User: The target is quinol monooxygenase YgiN from Bacteroidota: MKAVKVTYTVAREFAEKNNQNIQAFLEEVKAIGDHGMRYHVFLAEDGKTFTHLSIYNNDASQKRFLALKTFLTFQQQRDENLESEPRIEALNLLHTSHAVFN

The starting antibody Fv, numbered sequentially along each chain, is: VH: QVQLVQSGAEVKKPGSSVKVSCKASGGSLTYYILGWVRQAPGQGLEWVGSVLLALRLTNYARKFQGRVTITADKSSNIAYMELTSLRFEDTAVYYCARDRSPFFPRRRRRRQDDPFVWGQGTTVTVSS VL: QSALTQPPSASGSPGQSVTISCTGTYNNFEGFYYVSWYQQHAGKVPKLMIFEVSKRPSGVPDRFSGSKSGNTASLTVSGLQAEDEADYYCSSYDYEEFISVFGGGTKLTVL

A model of the two together, with the target as the first chain:
């Protein structure tokens, strides 16, 4: 089980498009069915700083997500609209209040 | 500027293993792909595998699956490639390389100024 | 054989232009924007000449240019010089294997 946290800030005029692109790749994820991940996206009060928190049951689930065309499209467009370099942190899941996977 | 320095040449017998090191200096590996590429005598370049340290993710070319292990140590800034069950056709120069990652975004200016870097190569000879 | 196809050889006279092709399978070029080209002189470490299809690293002469159309990337060497005689490799990302791949290489001869 692996967890990744990604935090980045986009230009304000791109924030809505960034949200739409996130919706698009999450719709593709949901279409897979048993995808082996838990994926949450948060927006800071500034309206332009995004945090993605993802948990994968294994490397194969993570690789499948990273290869989605909608995710690659999201990354490409975000890269053109960043105010700062994203911060990426690999995390260890220590404790939960509920089962993450069945 | 980043430099990649690899361990020295190795002579190995068939069926044994080799572990090649690659130390980065003058820059970080964290947000890059650290790849391993080999070149057999008179042959082209062949990708072996890579590690993405920020994601703790490794990938191997299919022909090396089960025989190769790529690791890296953030604290020492050293990456390793271990190849097991060596065969005569594994005789090659093995290069480490730091490349820009398709999975880690870059600021536009840094993407243009962020060079790909090769190590000097490590000759591995498999002979009986 | 590799998923990227290059002609095994190419040639040109000094001052001419030579174009080396790199043709991928359908899947390699639909999400493909990490096309790179490497130059390798005999006995030397490969050198990056082009990245992201058409971008030149600092120190690479502007007579080296890259482009892509459909499933084919191209390296063009204009104003050909003797020192351009080398092996040239393209590379790209293989989304099916989740790895980078190299073309088979092209030996460029300067006549």
């Amino acid at each position: 089980m692996k967890a990744v946290k990604v935090t980045y800030t986009v230009a304000r005029e791109f924030a809505e498009k960034n949200n739409q692109n996130i919706q698009a790749f999450l719709e593709e994820v949901k279409a897979i069915g048993d995808h082996g991940m838990r994926y949450h996206v948060f927006l800071a009060e500034d309206g332009k700083t995004f945090t993605h928190l993802s948990i994968y049951n294994n490397d194969a689930s993570q690789k499948r997500f990273l290869a989605l065309k909608t995710f690659l499209t999201f990354q490409q467009q975000r890269d053109e609209n960043l105010e700062s370099e994203p911060r990426i942190e690999a995390l260890n899941l220590l404790h939960t209040s509920h089962a993450v996977f069945n | 500027q980043v430099q990649l320095v690899q361990s020295g040449a190795e002579v190995k017998k068939p069926g044994s293993s080799v572990k090649v090191s690659c130390k980065a200096s003058g820059g970080s590996l964290t947000y890059y792909i650290l790849g391993w590429v080999r070149q057999a005598p008179g042959q082209g370049l062949e990708w072996v595998g890579s590690v993405l340290l920020a994601l703790r993710l490794t990938n191997y070319a299919r022909k090396f699956q089960g025989r190769v292990t790529i690791t890296a140590d953030k604290s020492s800034n050293i990456a390793y490639m271990e190849l097991t069950s060596l065969r005569f056709e594994d005789t090659a120069v093995y290069y480490c390389a730091r490349d820009r990652s398709p999975f880690f975004p870059r600021r536009r200016r840094r993407r243009q100024d962020d060079p790909f870097v090769w190590g000097q190569g490590t000759t591995v000879t498999v002979s009986s | 054989q590799s998923a990227l196809t290059q002609p095994p050889s190419a040639s040109g006279s000094p001052g001419q232009s030579v174009t080396i092709s790199c043709t991928g399978t359908y899947n390699n070029f639909e999400g493909f924007y990490y096309v790179s080209w490497y130059q390798q002189h005999a006995g030397k470490v490969p050198k990056l000449m082009i990245f992201e299809v058409s971008k030149r690293p600092s120190g690479v002469p502007d007579r080296f240019s890259g482009s892509k159309s459909g499933n084919t990337a191209s390296l063009t060497v204009s104003g050909l010089q003797a020192e351009d005689e080398a092996d040239y490799y393209c590379s790209s990302y293989d989304y099916e294997e989740f790895i980078s791949v190299f073309g088979g290489g092209t030996k460029l001869t300067v006549l």

All structures and outcomes here come from computation, not measurement.

Heavy-chain L57 in CDR-H2 rests against target D59 and K63, while heavy-chain P102 in CDR-H3 grazes target Q75. Would L57I/P102T hold the target more firmly?

Advisor: No, less firmly, the predictions say. No reliable pose emerges, so contacts cannot show which mutation is responsible.

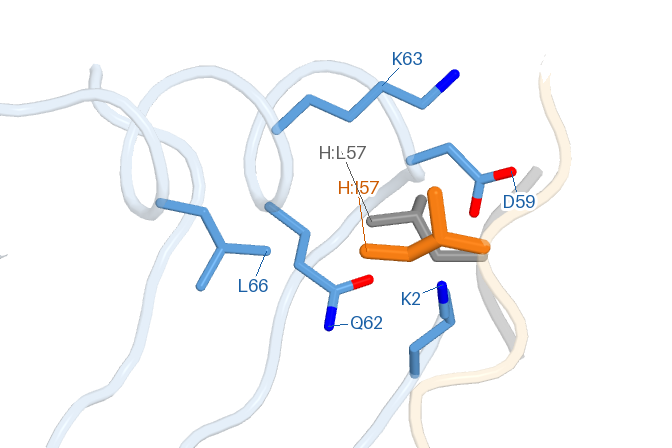
Heavy-chain L57I near target D59, Q62 and K63, with the old side chain gray, the new one orange and target residues blue. These views use one predicted model apiece and draw its polar contacts as dashes; a bond that most other predictions lack is treated as absent in the text.

User: Heavy-chain T58 skims target K63, and heavy-chain R111 has no lasting contact. Is binding preserved, improved or reduced after T58V/R111L?

Advisor: Preserved, in the model. V58 still skims target K63 and L111 stays clear, so both positions seem peripheral.

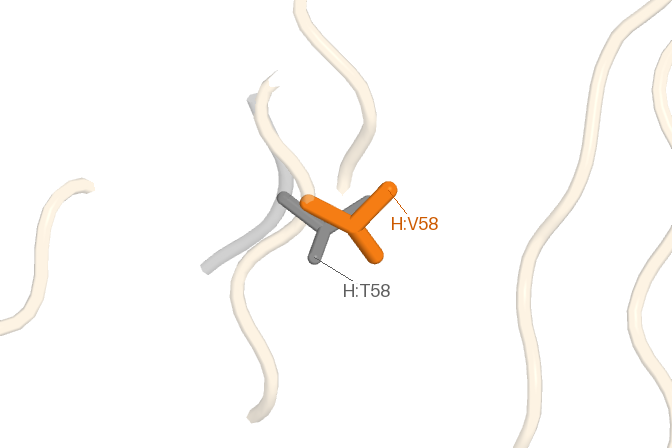
Heavy-chain T58V, with no target residue near enough to draw.

User: Would heavy-chain L57Y/R110K make the binder better? L57 leans on target D59 and K63; R110 holds nothing steadily.

Advisor: Probably not; it looks far worse, with no dependable predicted pose. R110K keeps its charge, making the bulky tyrosine the likelier culprit.

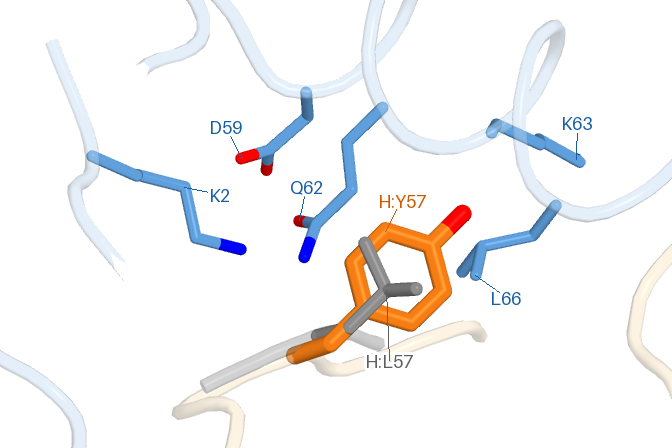
Heavy-chain L57Y near target D59, Q62 and K63.

User: Is heavy-chain L57T/R107A harmful or helpful? Besides L57's contacts, R107 in CDR-H3 lies against target S84.

Advisor: Very harmful, apparently: the model cannot place the binder confidently. Both side chains shrink, which may remove needed packing.

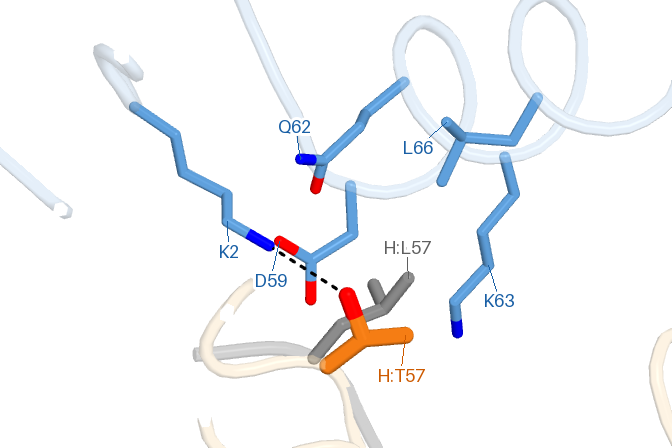
Heavy-chain L57T near target D59, Q62 and K63.

User: Heavy-chain P102 grazes target Q75, and light-chain F98 in CDR-L3 covers target K63, L66 and A67. Is P102Y/F98I likely to hurt?

Advisor: No, the predicted interaction stays about the same. I98 keeps target K63 and L66, and Y102 brushes L66 and Q75. The pose shifts, with heavy-chain F103 replacing F104 against target I88, so gains may offset losses.

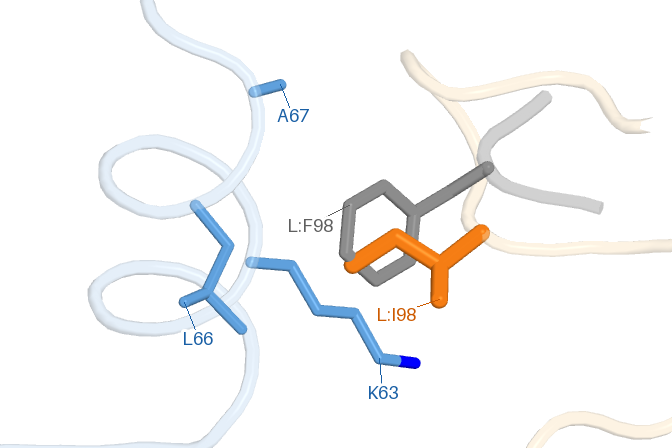
Light-chain F98I near target K63, L66 and A67.

User: Heavy-chain Y31 in CDR-H1 lies against target I88 and hydrogen-bonds to its backbone. Would heavy-chain Y31M/L57R, also replacing the leucine on target D59 and K63, grip more firmly?

Advisor: No, far less firmly, and the predicted pose is unreliable. Methionine lacks tyrosine's hydroxyl, and arginine may sit poorly beside target K63.

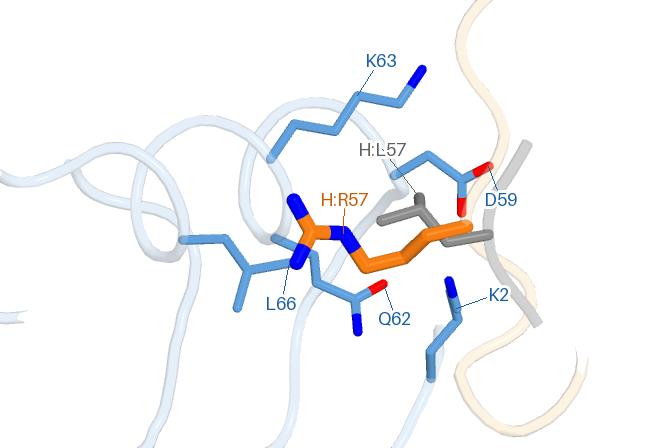
Heavy-chain L57R, overlaid on the earlier pose, near target D59, Q62 and K63.

User: Heavy-chain F104 presses on target I88, and light-chain Y33 just reaches target Q76. What happens to binding with F104L/Y33D?

Advisor: Predicted binding improves greatly, making this the baseline. L104 only brushes target Q75 and I88, and D33 has no steady partner. But heavy-chain P105 now meets target I88, P102 takes over F103's backbone hydrogen bond to target Q75, and R106 forms one to target D79. CDR-H3 may seat better, though neither mutation is isolated.

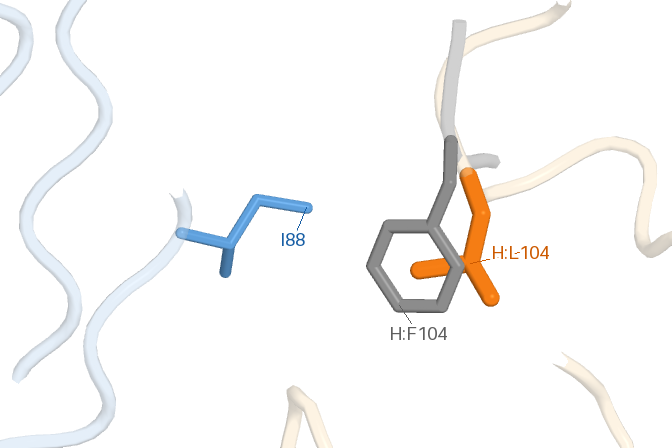
Heavy-chain F104L beside target I88.

User: Light-chain Y34 has no stable contact, and Y95 now grazes target A67 and L72. Would light-chain Y34F/Y95F make the binder better?

Advisor: Probably not; the prediction looks unchanged. F95 settles against target L72, F34 stays clear, and heavy-chain R106 loses its packing against target D79. Neither hydroxyl seems necessary.

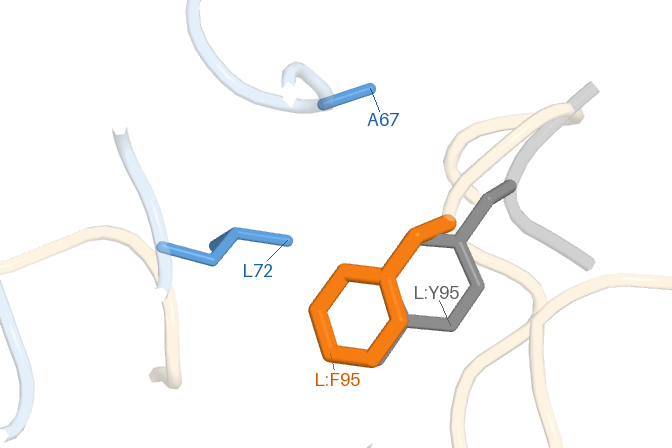
Light-chain Y95F near target A67 and L72.

User: Heavy-chain L55 contacts target V4 and L66, with a backbone hydrogen bond to K2. Heavy-chain L57 meets target D59, Q62 and K63. Is L55R/L57R harmful or helpful?

Advisor: Very harmful, apparently, with no trustworthy predicted pose. Two positive charges probably suit neither the hydrophobic patch nor the nearby lysines.

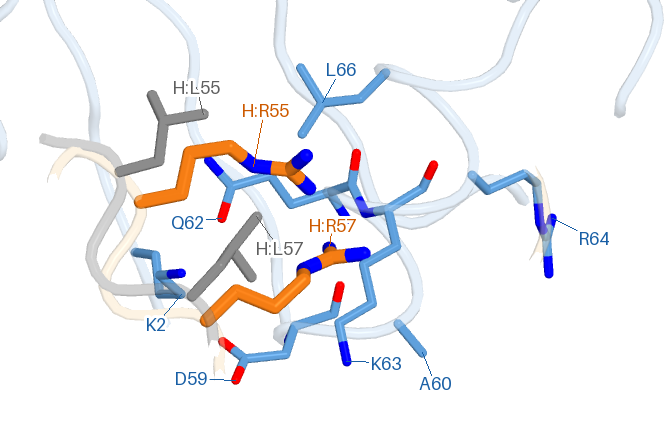
Heavy-chain L55R/L57R, overlaid on the earlier pose, near target K2, D59, K63 and L66.

User: Heavy-chain N59 hydrogen-bonds to target K63, which light-chain F98 also touches. Is N59I/F98G likely to hurt?

Advisor: No, it is predicted to help and becomes the baseline. I59 lies against target K63, heavy-chain L57 leaves that lysine, and G98 has no steady contact. Perhaps isoleucine suits lysine's hydrocarbon stem while glycine makes room.

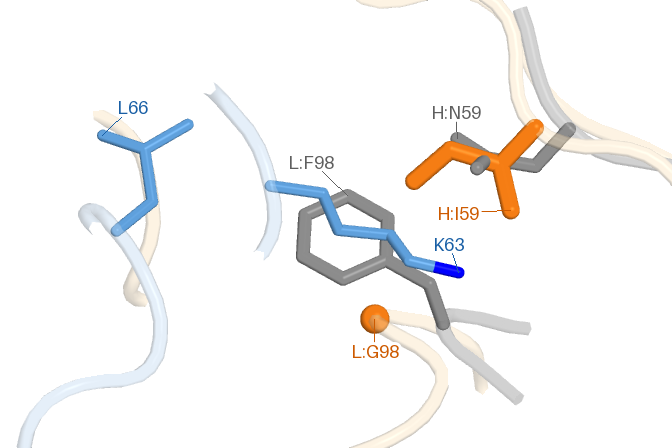
Heavy-chain N59I and light-chain F98G near target K63 and L66.

User: Heavy-chain Y31 still bonds to target I88's backbone, and L57 rests on target D59. Would heavy-chain Y31R/L57A hold more firmly?

Advisor: No, far less firmly, the model suggests, finding no convincing pose. Every L57 replacement so far shares this result, so leucine's shape may matter, though each has a companion mutation.

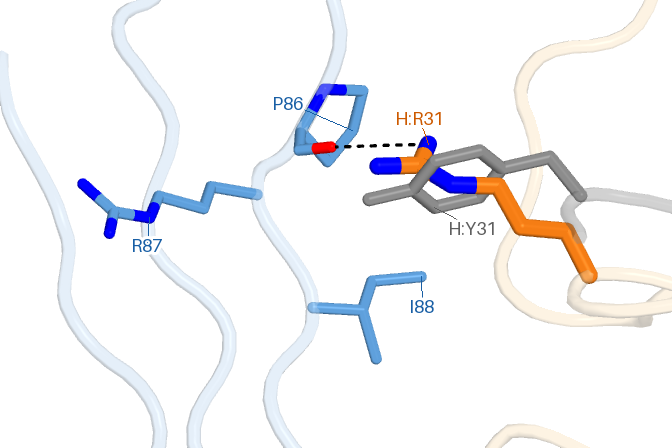
Heavy-chain Y31R near target P86, R87 and I88.

User: Heavy-chain L55 sits on target L66, while L104 skims target Q75, D79 and I88. How does binding respond to heavy-chain L55I/L104K?

Advisor: Predicted binding is greatly reduced. I55 meets target V4 and makes a backbone hydrogen bond to Q62; K104 only grazes target D79 and E85. Heavy-chain P102, F103 and P105 lose target Q75, A67 and I88 respectively, suggesting CDR-H3 is unseated.

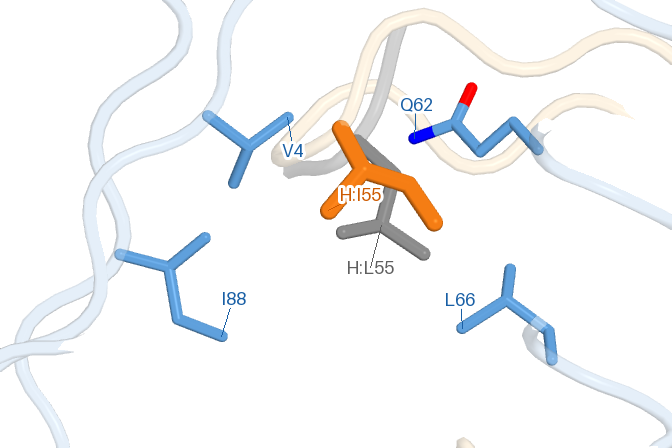
Heavy-chain L55I near target V4, Q62, L66 and I88.

User: Heavy-chain R106 lies along target D79 with a backbone hydrogen bond, and light-chain Y95 covers target L72. Would R106L/Y95N make the binder better?

Advisor: Probably not; the prediction is far worse. L106 merely brushes target E85, and N95 loses contact. Heavy-chain Y31 loses its hydrogen bond, and the one to target Q75 reverts to F103. Removing a positive charge near acids and a ring beside leucine could both be costly.

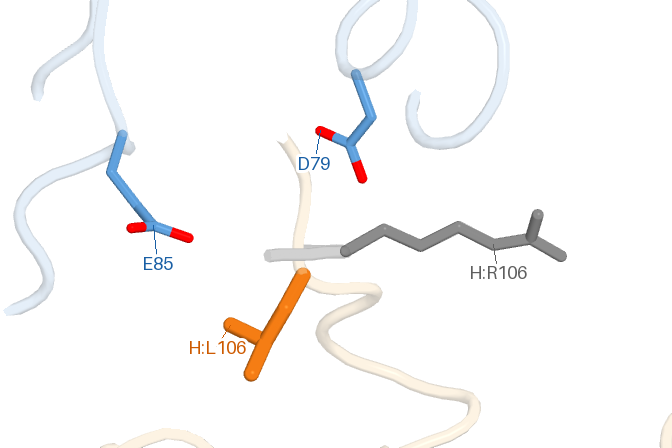
Heavy-chain R106L near target D79 and E85.

User: Heavy-chain L55 touches target L66, and R107 forms a salt bridge with target E85. Is heavy-chain L55M/R107Y harmful or helpful?

Advisor: Neither, in the predictions. M55 reaches target V4 and L66. Y107 spreads over target L82 through E85 and hydrogen-bonds to E83's backbone, perhaps compensating for the salt bridge.

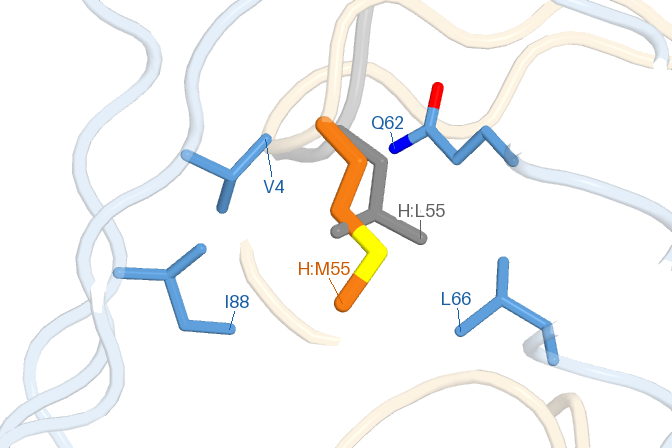
Heavy-chain L55M near target V4, Q62, L66 and I88.

User: Heavy-chain P102's backbone bonds to target Q75, and light-chain E30 forms a salt bridge with target K69. Is P102V/E30M likely to hurt?

Advisor: Yes, it is predicted to hurt badly. V102 loses contact, M30 only leans on target K69, and heavy-chain F103 leaves target A67. Losing two polar links may explain it.

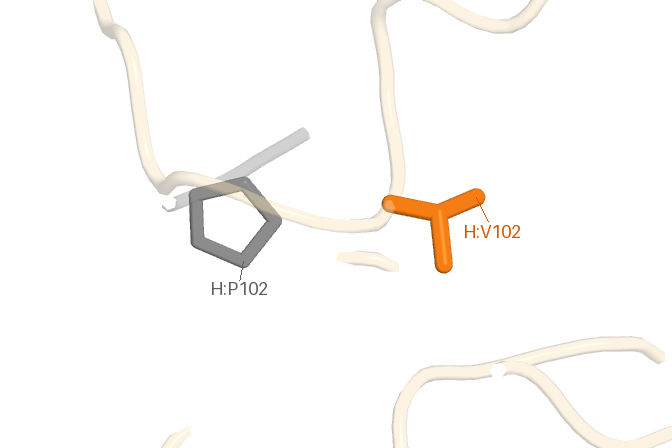
Heavy-chain P102V, with the old binder overlaid on the new pose and no target residue near enough to draw.

User: Heavy-chain F103 contacts target K63, L66 and A67; light-chain Y93 has no steady partner. Would F103Y/Y93F hold more firmly?

Advisor: Yes, more firmly in the model, and it becomes the baseline. Y103 covers target L66, A67 and L72, while F93 stays clear. Heavy-chain Y31 trades its hydrogen bond to target I88 for contact with E85. The ring may fit this hydrophobic patch better, though Y93F could contribute indirectly.

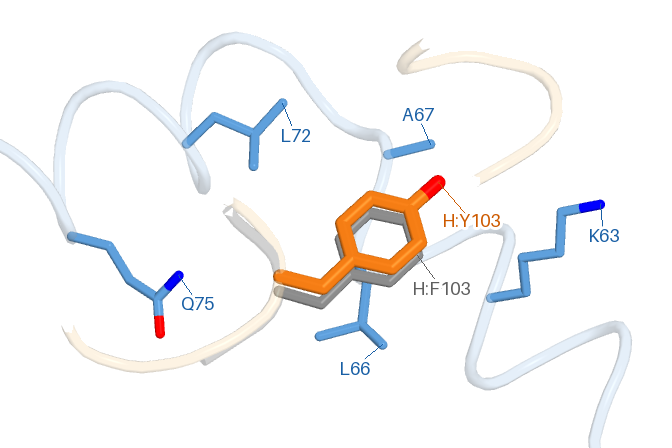
Heavy-chain F103Y near target L66, A67 and L72.

User: Heavy-chain R107 pairs with target E85, and light-chain E30 now only grazes target K69. Is binding preserved, improved or reduced after R107F/E30L?

Advisor: Preserved, as predicted. F107 covers target L82 through E85, L30 rests on target K69, and light-chain F32 gains target Q76. Again, an aromatic ring seems able to replace the salt bridge.

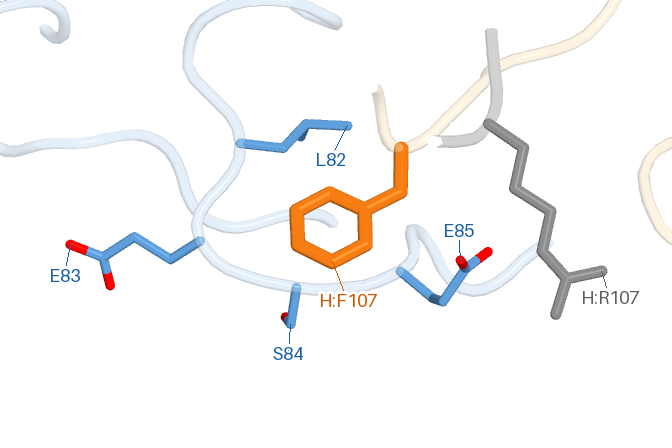
Heavy-chain R107F near target L82, E83, S84 and E85.

User: Which design is best overall?

Advisor: The one carrying heavy-chain N59I/F103Y/F104L and light-chain Y33D/Y93F/F98G. It has a confident predicted interface and is expected to bind far better than the start.

Its sequence is: VH: QVQLVQSGAEVKKPGSSVKVSCKASGGSLTYYILGWVRQAPGQGLEWVGSVLLALRLTIYARKFQGRVTITADKSSNIAYMELTSLRFEDTAVYYCARDRSPYLPRRRRRRQDDPFVWGQGTTVTVSS VL: QSALTQPPSASGSPGQSVTISCTGTYNNFEGFDYVSWYQQHAGKVPKLMIFEVSKRPSGVPDRFSGSKSGNTASLTVSGLQAEDEADYYCSSFDYEEGISVFGGGTKLTVL

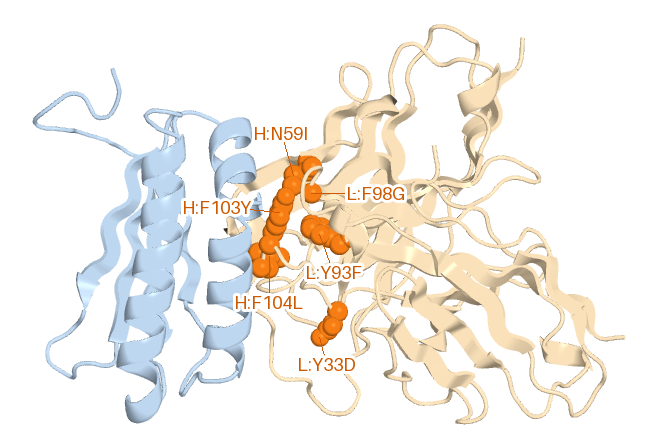
The final complex, target pale blue and binder pale orange, with mutated side chains as orange spheres.

User: What does this target want from a binder?

Advisor: The predictions favor hydrophobic packing framed by backbone hydrogen bonds, though paired mutations leave individual roles uncertain.

On the heavy chain, they favor leucine or methionine at 55 against target V4 and L66, leucine at 57 against target D59 and Q62, and isoleucine at 59 against target K63. Y31 and R56 stay throughout the improving designs, ending beside target P86 and N92 respectively. In CDR-H3, they favor P102 bonding to target Q75, Y103 over target L66, A67 and L72, leucine at 104, P105 on target I88, and R106 at target D79. Position 107 accepts arginine or an aromatic ring near target E85.

On the light chain, they favor an aromatic at 95 against target L72, while 98 needs no side chain.

They disfavor replacing heavy-chain L57 or Y31, adding positive charge at heavy-chain 55 or 104, and loosening CDR-H3 from target Q75 and D79.